Changes to a minibinder against an archaeal metal-dependent transcriptional regulator

The starting design is a 92-residue minibinder that lays its second and third helices against a metal-dependent transcriptional regulator from an Archaeoglobi archaeon. All structures and outcomes here are predictions, with no experiment behind them.

Target, possibly a single domain: MKFEDYLMAIHKLEREKGYARNKDIAKMLRVSASTVSEMLKKLDDEGYVLFEKYFGARLTEKGKEFVKFLGERRRVILEFLLSIGAERELAEEQTCLMEHVIKPEVLELMKRNLESSKEGSR

Starting binder: DEEKEIRKTKKKLFDALKNIDVDDEDTIDKFFDLLDALYDLKKGKTEKARKLQSEIIEAAKRYMKNKKKGKKGKAEDDEEIIIELIEKLANV

The predicted pose of the binder on its target:
């Protein structure tokens, strides 16, 4: 289970009910509670979350900024695929596959392409 | 009936609070399971309810830390705060 998936799960749970318990993260990601605890400890060590046993996880400012980047990345990829004619369902599927491997340089090119298309649209 | 379920859940939550043993994971999990249940009964999950939930969580952290350190007076203060906040949440 990807590092990023944990941060997105924590973000969603914080928005919905104010905290992210290990059991809720485990349910969302379909992994064991021990797997969640192990990853949350790593995320805490790296400064993305504040993890307290029994109380769950919260995003730090670093974690919130990274989740914001992940959301923008997903949006840019999806909009790019739609702009080249992909049907929405296909574009969403491909976005999920692409987002974890795309390099920032390519993402920036996609973003510029969307901005150019909008400005130069005639 | 919705009101009846809220009152029932609130009573269970107060009992769970009094039974918290900081060395017994199951007592802590039971408290938070019941807190989640009360929160879920508040349809719409307004910003007020979410804010109260966050305040309850932070007060519970202080309560458990003070209880573990043997700071009886501070733990009693935190318990009173948690009770007041749970009452407010039930009435959102």
């Amino acid at each position: 289970m990807k590092f990023e998936d944990y941060l997105m799960a924590i973000h969603k749970l914080e928005r919905e009910k104010g905290y992210a318990r290990n059991k809720d993260i485990a349910k969302m990601l379909r992994v064991s509670a021990s797997t969640v605890s192990e990853m949350l400890k790593k995320l805490d060590d790296e400064g993305y979350v504040l993890f307290e046993k029994y109380f769950g996880a919260r995003l730090t400012e670093k974690g919130k900024e990274f989740v914001k980047f992940l959301g923008e990345r997903r949006r840019v990829i999806l909009e790019f695929l739609l702009s080249i004619g992909a049907e929405r369902e296909l574009a969403e599927e491909q976005t999920c596959l692409m987002e974890h491997v795309i390099k920032p340089e390519v993402l920036e090119l996609m973003k510029r392409n969307l901005e150019s298309s909008k400005e130069g649209s005639r | 009936d919705e009101e009846k379920e809220i009152r029932k859940t609130k009573k269970k939550l107060f009992d769970a609070l009094k039974n918290i043993d900081v060395d017994d994971e199951d007592t802590i999990d039971k408290f938070f399971d019941l807190l989640d249940a009360l929160y879920d009964l508040k349809k719409g999950k307004t910003e007020k309810a979410r804010k109260l939930q966050s305040e309850i969580i932070e007060a519970a952290k202080r309560y458990m830390k003070n209880k573990k350190k043997g700071k009886k007076g501070k733990a009693e203060d935190d318990e009173e705060i948690i009770i007041e906040l749970i009452e407010k949440l039930a009435n959102v």

On helix 2, the binder's Asp29, Asp33 and Asp36 face a basic patch formed by target Lys17, Arg21 and Lys23. Binder Ile28 and Phe32, with Ile57 and Met64 on helix 3, cover the target's aromatic Tyr19, Tyr54 and Phe55. Every change is made in the binder, and each mutant is compared with its parent, the best design so far.

1. Aspartate 33 to isoleucine, tyrosine 39 to arginine and lysine 61 to threonine together come out behind in the prediction. Position 33 loses its salt bridges to target Lys23 and Arg21, position 39 its hydrogen bond to the target's Glu16 backbone, and position 61 its bridge to target Glu52. The binder shifts, leaving Thr61 against target Leu50.

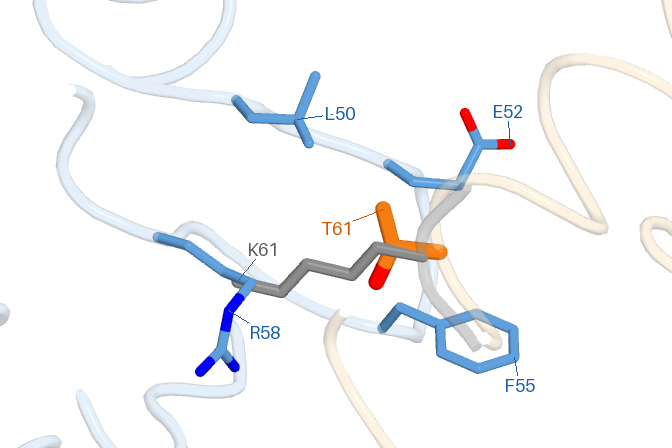
Lysine 61 to threonine near target Leu50 and Glu52, the old binder overlaid on the new pose (old side chain gray, new orange, target blue). The close-ups each come from a single predicted structure, whose polar contacts are dashed; a bond that most other predictions lack is treated as absent in the text.

2. Tyrosine 39 to glutamate, lysine 45 to methionine, arginine 50 to tyrosine and lysine 65 to phenylalanine put the mutant far behind. It cannot be placed reliably on the target. Of the replaced residues only Tyr39 has substantial contacts, and a glutamate there may repel target Glu16.

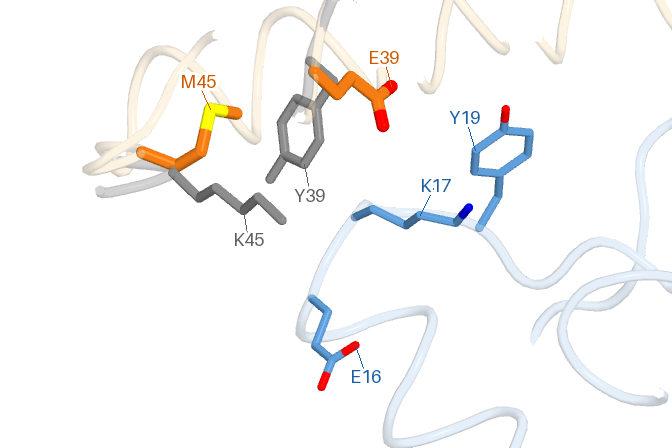
Tyrosine 39 to glutamate and lysine 45 to methionine, overlaid on the parent's pose near target Glu16 and Lys17.

3. Aspartate 33 to glutamate, leucine 35 to isoleucine, lysine 45 to tyrosine and lysine 65 to arginine fall far behind. No dependable binding position emerges. Lengthening Asp33 could disturb its bridges to target Arg21 and Lys23, but the contacts do not explain so large a loss.

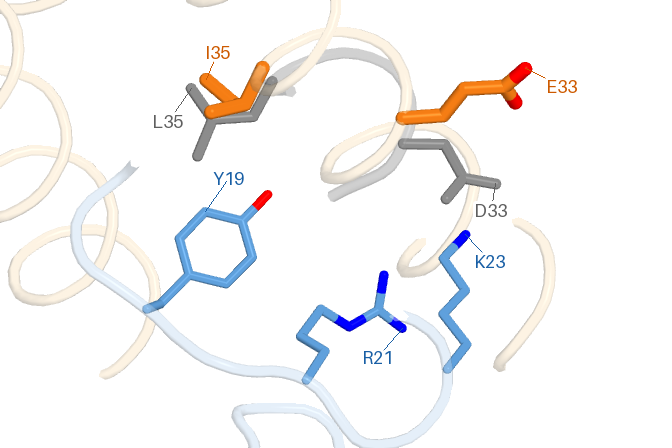
Aspartate 33 to glutamate and leucine 35 to isoleucine beside target Tyr19, Arg21 and Lys23.

4. With glutamate 25 to proline, phenylalanine 32 to isoleucine, aspartate 36 to arginine and methionine 64 to serine, the mutant trails by a wide margin. Its placement is uncertain. Asp36 pairs with target Lys17 and Arg21 in the parent, so reversing its charge is one plausible cause.

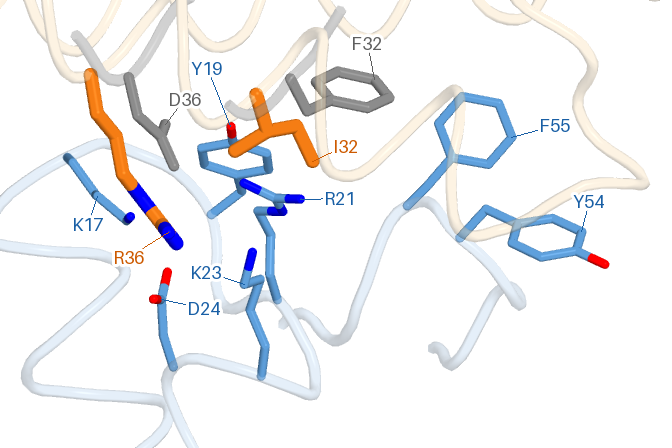
Aspartate 36 to arginine and phenylalanine 32 to isoleucine, overlaid on the parent's pose near target Lys17, Arg21 and Phe55.

5. Tyrosine 39 to methionine, alone, comes out far behind in the prediction. The binder no longer docks convincingly. Tyr39 rests on target Lys17 and hydrogen-bonds to the target's Glu16 backbone; methionine has neither ring nor hydroxyl, which suggests these anchor the binder.

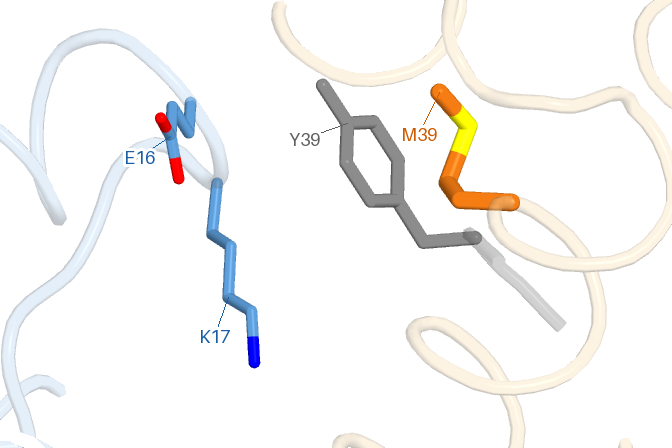
Tyrosine 39 to methionine beside target Glu16 and Lys17.

6. Methionine 64 to valine comes out ahead and is carried forward. Both side chains lie against target Phe55, and the shorter, less flexible valine may fit it more neatly. Elsewhere, binder Asp29 gains a salt bridge to target Lys23.

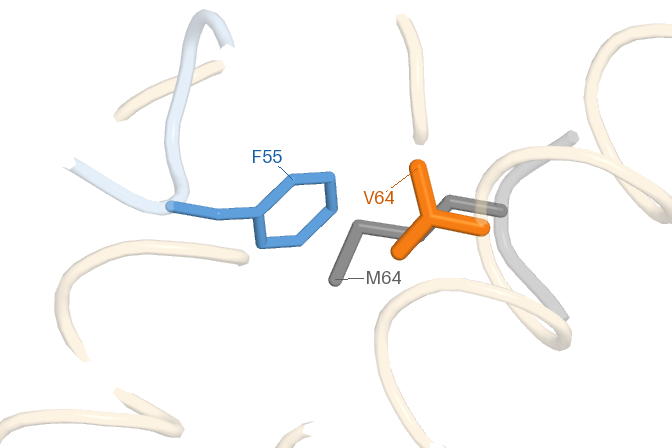
Methionine 64 to valine beside target Phe55.

7. Tyrosine 39 to phenylalanine, arginine 50 to lysine and glutamate 58 to leucine land far behind the Val64 parent. Phe39 still meets target Lys17 but lacks the hydroxyl for the backbone hydrogen bond, and Leu58 gives up the bridge to target Arg58. Either loss could matter; position 50 remains peripheral.

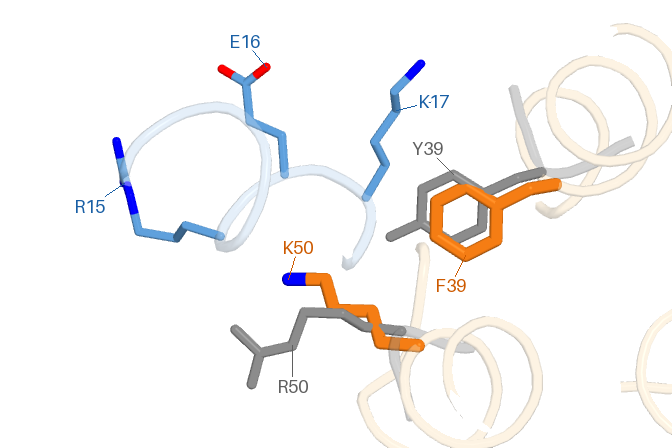
Tyrosine 39 to phenylalanine and arginine 50 to lysine near target Arg15, Glu16 and Lys17.

8. Combining glutamate 25 to histidine, isoleucine 28 to valine, tyrosine 39 to lysine and alanine 60 to asparagine leaves the mutant far behind. No trustworthy complex is predicted. Losing Tyr39 may be enough, although Glu25 and Ile28 also supply the parent's packing against target Tyr54.

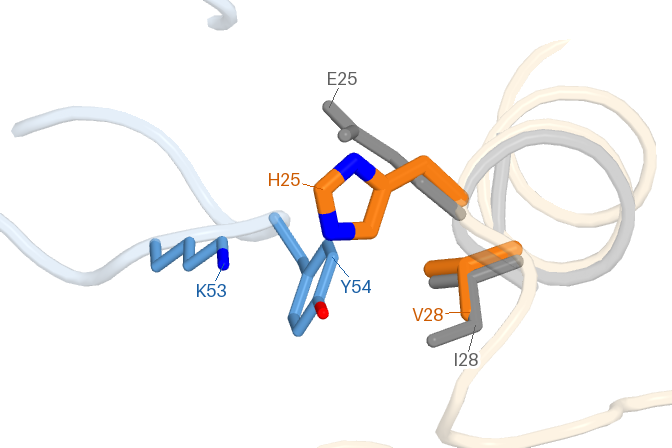
Glutamate 25 to histidine and isoleucine 28 to valine, overlaid on the parent's pose near target Lys53 and Tyr54.

9. Phenylalanine 32 to tyrosine, aspartate 36 to glutamate and serine 54 to histidine come out about level, so the parent stays. Glu36 keeps the aspartate's salt bridges, while Tyr32 and His54 add hydrogen bonds to the target backbone at Phe55 and Gly18, respectively. Losses elsewhere, including Asp29's bridge to target Lys23, may offset these gains.

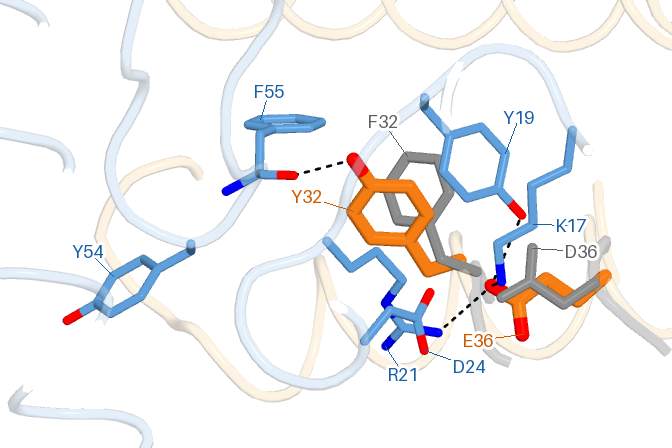
Aspartate 36 to glutamate and phenylalanine 32 to tyrosine among target Lys17, Tyr19, Arg21 and Phe55.

10. The prediction puts isoleucine 28 to leucine, aspartate 29 to tryptophan and aspartate 33 to serine far behind. The mutant finds no reliable seat. Both aspartates pair with target Arg21 and Lys23 in the parent, so removing them probably strips away much of the charge complementarity.

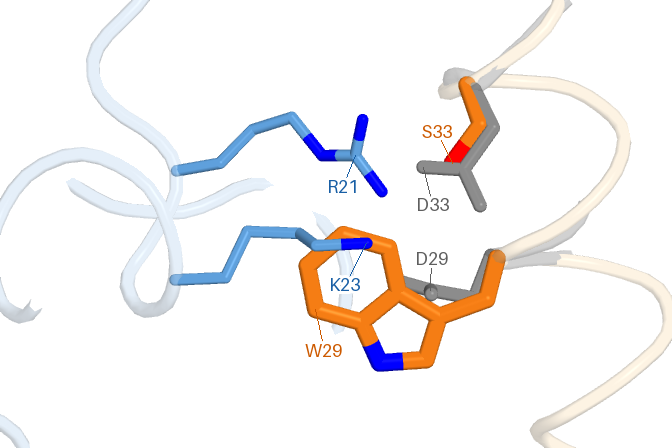
Aspartate 29 to tryptophan and aspartate 33 to serine, overlaid on the parent's pose near target Arg21 and Lys23.

11. Valine 22 to threonine, aspartate 29 to glutamate, leucine 35 to phenylalanine and tyrosine 39 to glutamine finish far behind. How this mutant would sit is unresolved. Position 29 keeps its charge, and the parent's Val22 and Leu35 only graze the target, making the loss of Tyr39 the likeliest suspect.

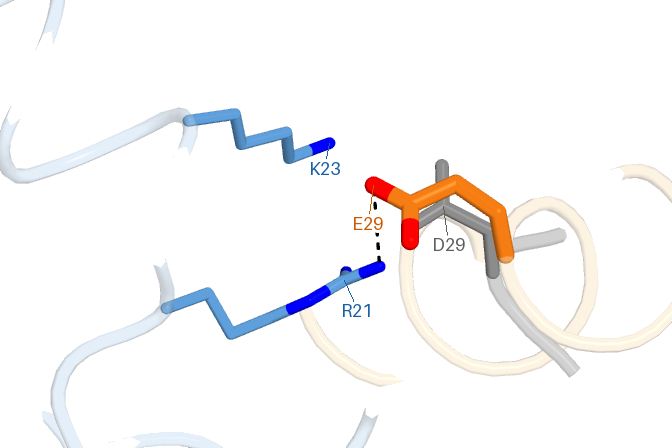
Aspartate 29 to glutamate beside target Arg21 and Lys23.

12. A mutant carrying isoleucine 28 to valine, aspartate 33 to asparagine, aspartate 36 to valine and glutamine 53 to histidine comes out behind. Neutral Asn33 and Val36 cannot form salt bridges with the basic patch. The binder moves, pairing Glu25 with target Arg21 and Asp29 with target Lys17, and His53 hydrogen-bonds to the target's Glu16 backbone, apparently without fully compensating.

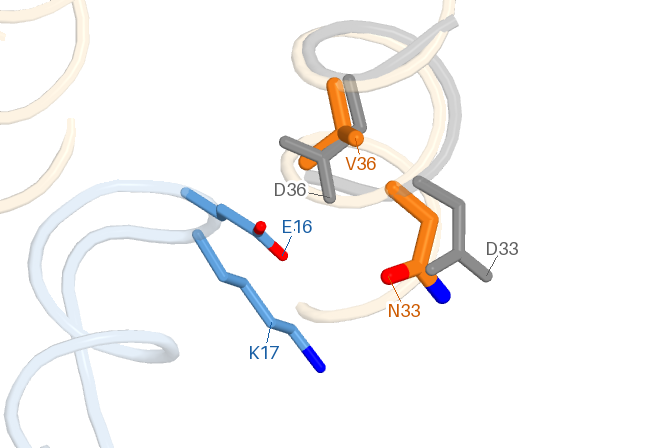
Aspartate 36 to valine and aspartate 33 to asparagine near target Glu16 and Lys17, the old binder overlaid on the new pose.

13. Phenylalanine 32 to leucine, leucine 35 to asparagine and lysine 61 to isoleucine move ahead, giving a new parent. Leu32 keeps target Arg21 and Phe55 but releases Tyr19, while Asn35 makes no lasting contact. Ile61 trades a salt bridge with target Glu52 for packing across target Tyr19, Glu52 and Phe55, and removes a positive charge near target Arg58. That trade may help, though it is not tested alone.

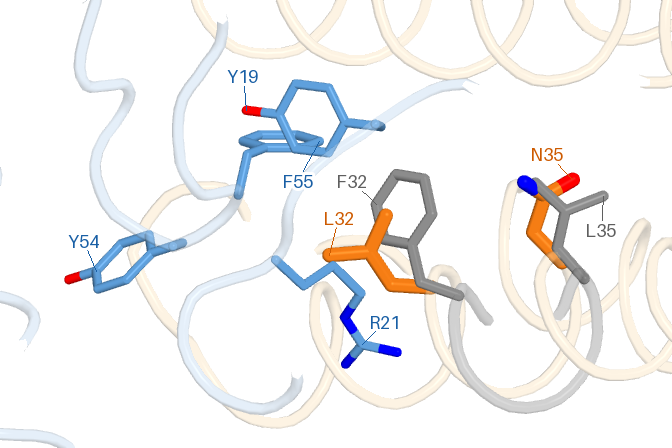
Phenylalanine 32 to leucine and leucine 35 to asparagine near target Tyr19, Arg21 and Phe55.

14. Arginine 50 to valine, serine 54 to alanine, isoleucine 57 to tyrosine and valine 92 to glutamine come out ahead, and all are kept. The larger Tyr57 reaches target Arg21 as well as Tyr19, and Val50 removes a positive charge beside target Arg15 and Lys17; either could contribute. Ala54 stays against target Gly18 without serine's hydrogen bond, and Gln92 has no stable contact.

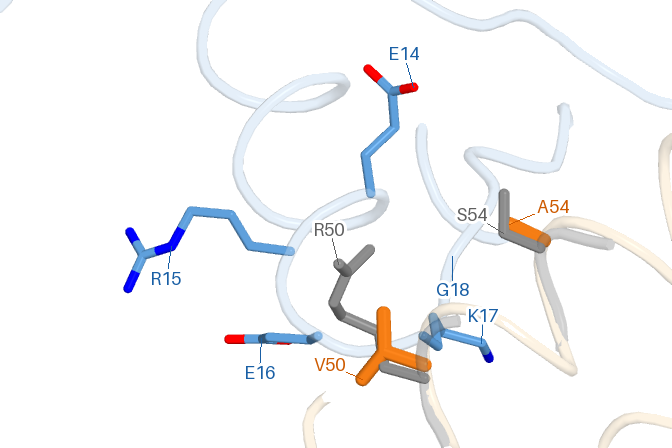
Arginine 50 to valine and serine 54 to alanine along target Glu14 through Gly18.

15. Leucine 32 to phenylalanine, tyrosine 57 to isoleucine and isoleucine 61 to lysine, all returns to starting residues, drop far behind. Position 57 loses target Arg21, while Lys61 loses target Tyr19 and Glu52 and again sits near target Arg58. This supports the parent's trio as a group, without singling out a member.

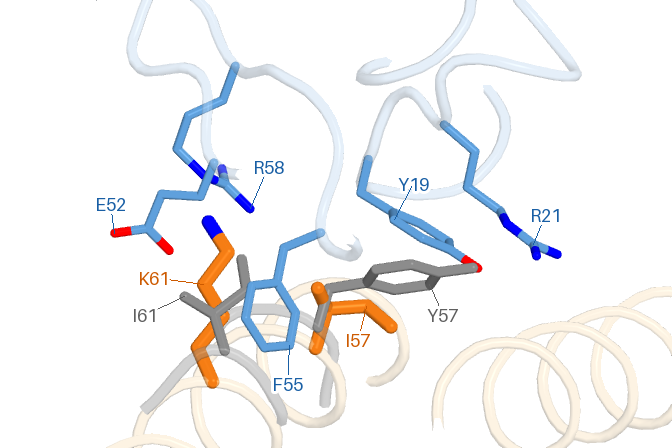
Isoleucine 61 to lysine and tyrosine 57 to isoleucine near target Tyr19, Arg21, Phe55 and Arg58.

16. With glutamate 25 to threonine, valine 50 to glutamate, isoleucine 61 to serine and lysine 68 to proline, the mutant is far behind in the prediction. Thr25 still meets target Tyr54, and Glu50 leans on target Arg15. Ser61 hydrogen-bonds to target Glu52 but no longer reaches target Tyr19. Thinner packing may be responsible, as may a proline straining helix 3.

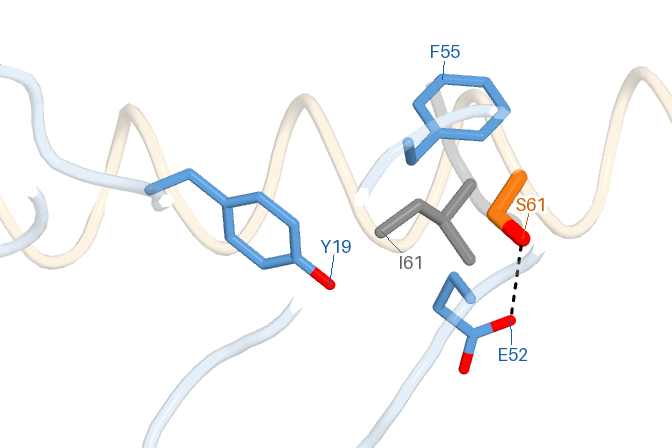
Isoleucine 61 to serine among target Tyr19, Glu52 and Phe55.

17. Alanine 60 to lysine comes out behind. Both residues touch target Phe55, but despite some new contacts nearby, Tyr57 loses target Arg21, Ile61 loses target Tyr19 and Asp29 loses target Lys23. The long, charged side chain seems to unsettle its neighbours' fit.

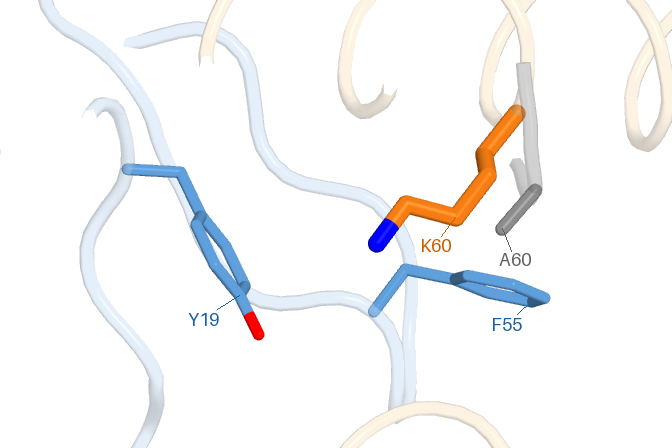
Alanine 60 to lysine beside target Tyr19 and Phe55.

18. Isoleucine 28 to glycine, aspartate 36 to valine, tyrosine 57 to phenylalanine and isoleucine 61 to valine leave the mutant far behind. It has no credible docked arrangement. Trimming side chains over the target's aromatics while removing the acid that pairs with target Lys17 and Arg21 probably costs both packing and attraction.

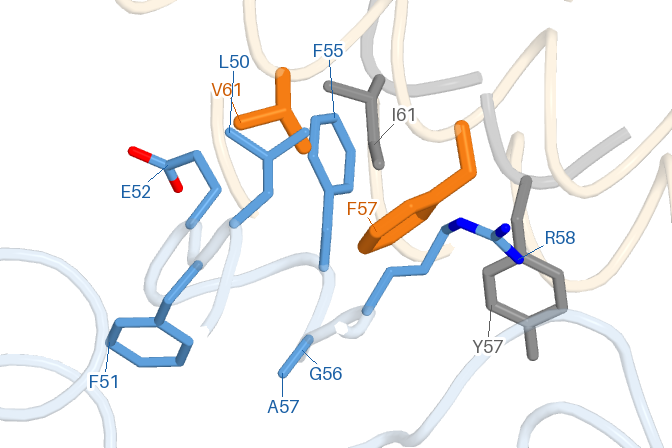
Tyrosine 57 to phenylalanine and isoleucine 61 to valine near target Glu52, Phe55 and Arg58.

The best design is mutant 14, which also carries the changes of mutants 6 and 13. It comes out far ahead of the start, with a confidently predicted interface.

Final binder: DEEKEIRKTKKKLFDALKNIDVDDEDTIDKFLDLNDALYDLKKGKTEKAVKLQAEIYEAAIRYVKNKKKGKKGKAEDDEEIIIELIEKLANQ

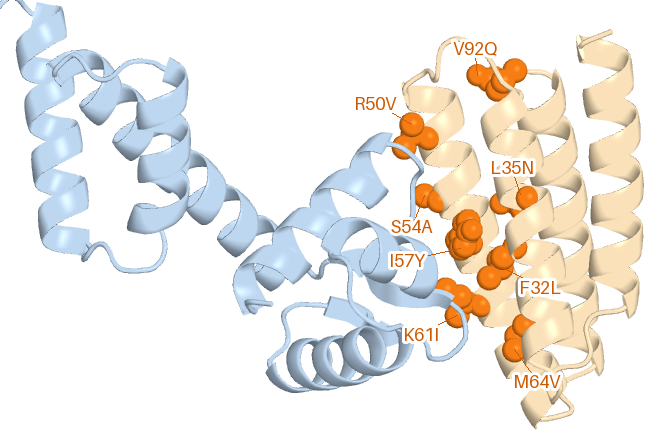
The final complex, target pale blue and binder pale orange, with side chains that differ from the start as orange spheres.

The predictions favor acids at binder positions 29, 33 and 36, facing target Lys17, Arg21 and Lys23. Aspartate serves at each, and glutamate appears tolerable at 36. They also favor tyrosine at 39, with its ring on target Lys17 and a hydrogen bond to the target's Glu16 backbone; every mutant replacing it falls behind.

Over target Tyr19, Tyr54 and Phe55, the favored surface is largely nonpolar: binder Ile28, Leu32, Tyr57 and Ile61, with compact Ala60 and Val64. Of these, only positions 60 and 64 are tested singly. Binder Glu58 and Lys65 add salt bridges to target Arg58 and Glu52, respectively. The predictions argue against neutralizing or reversing the helix 2 aspartates, giving up Tyr39, or placing lysine at 60 and, less certainly, against lysine or a small polar residue at 61.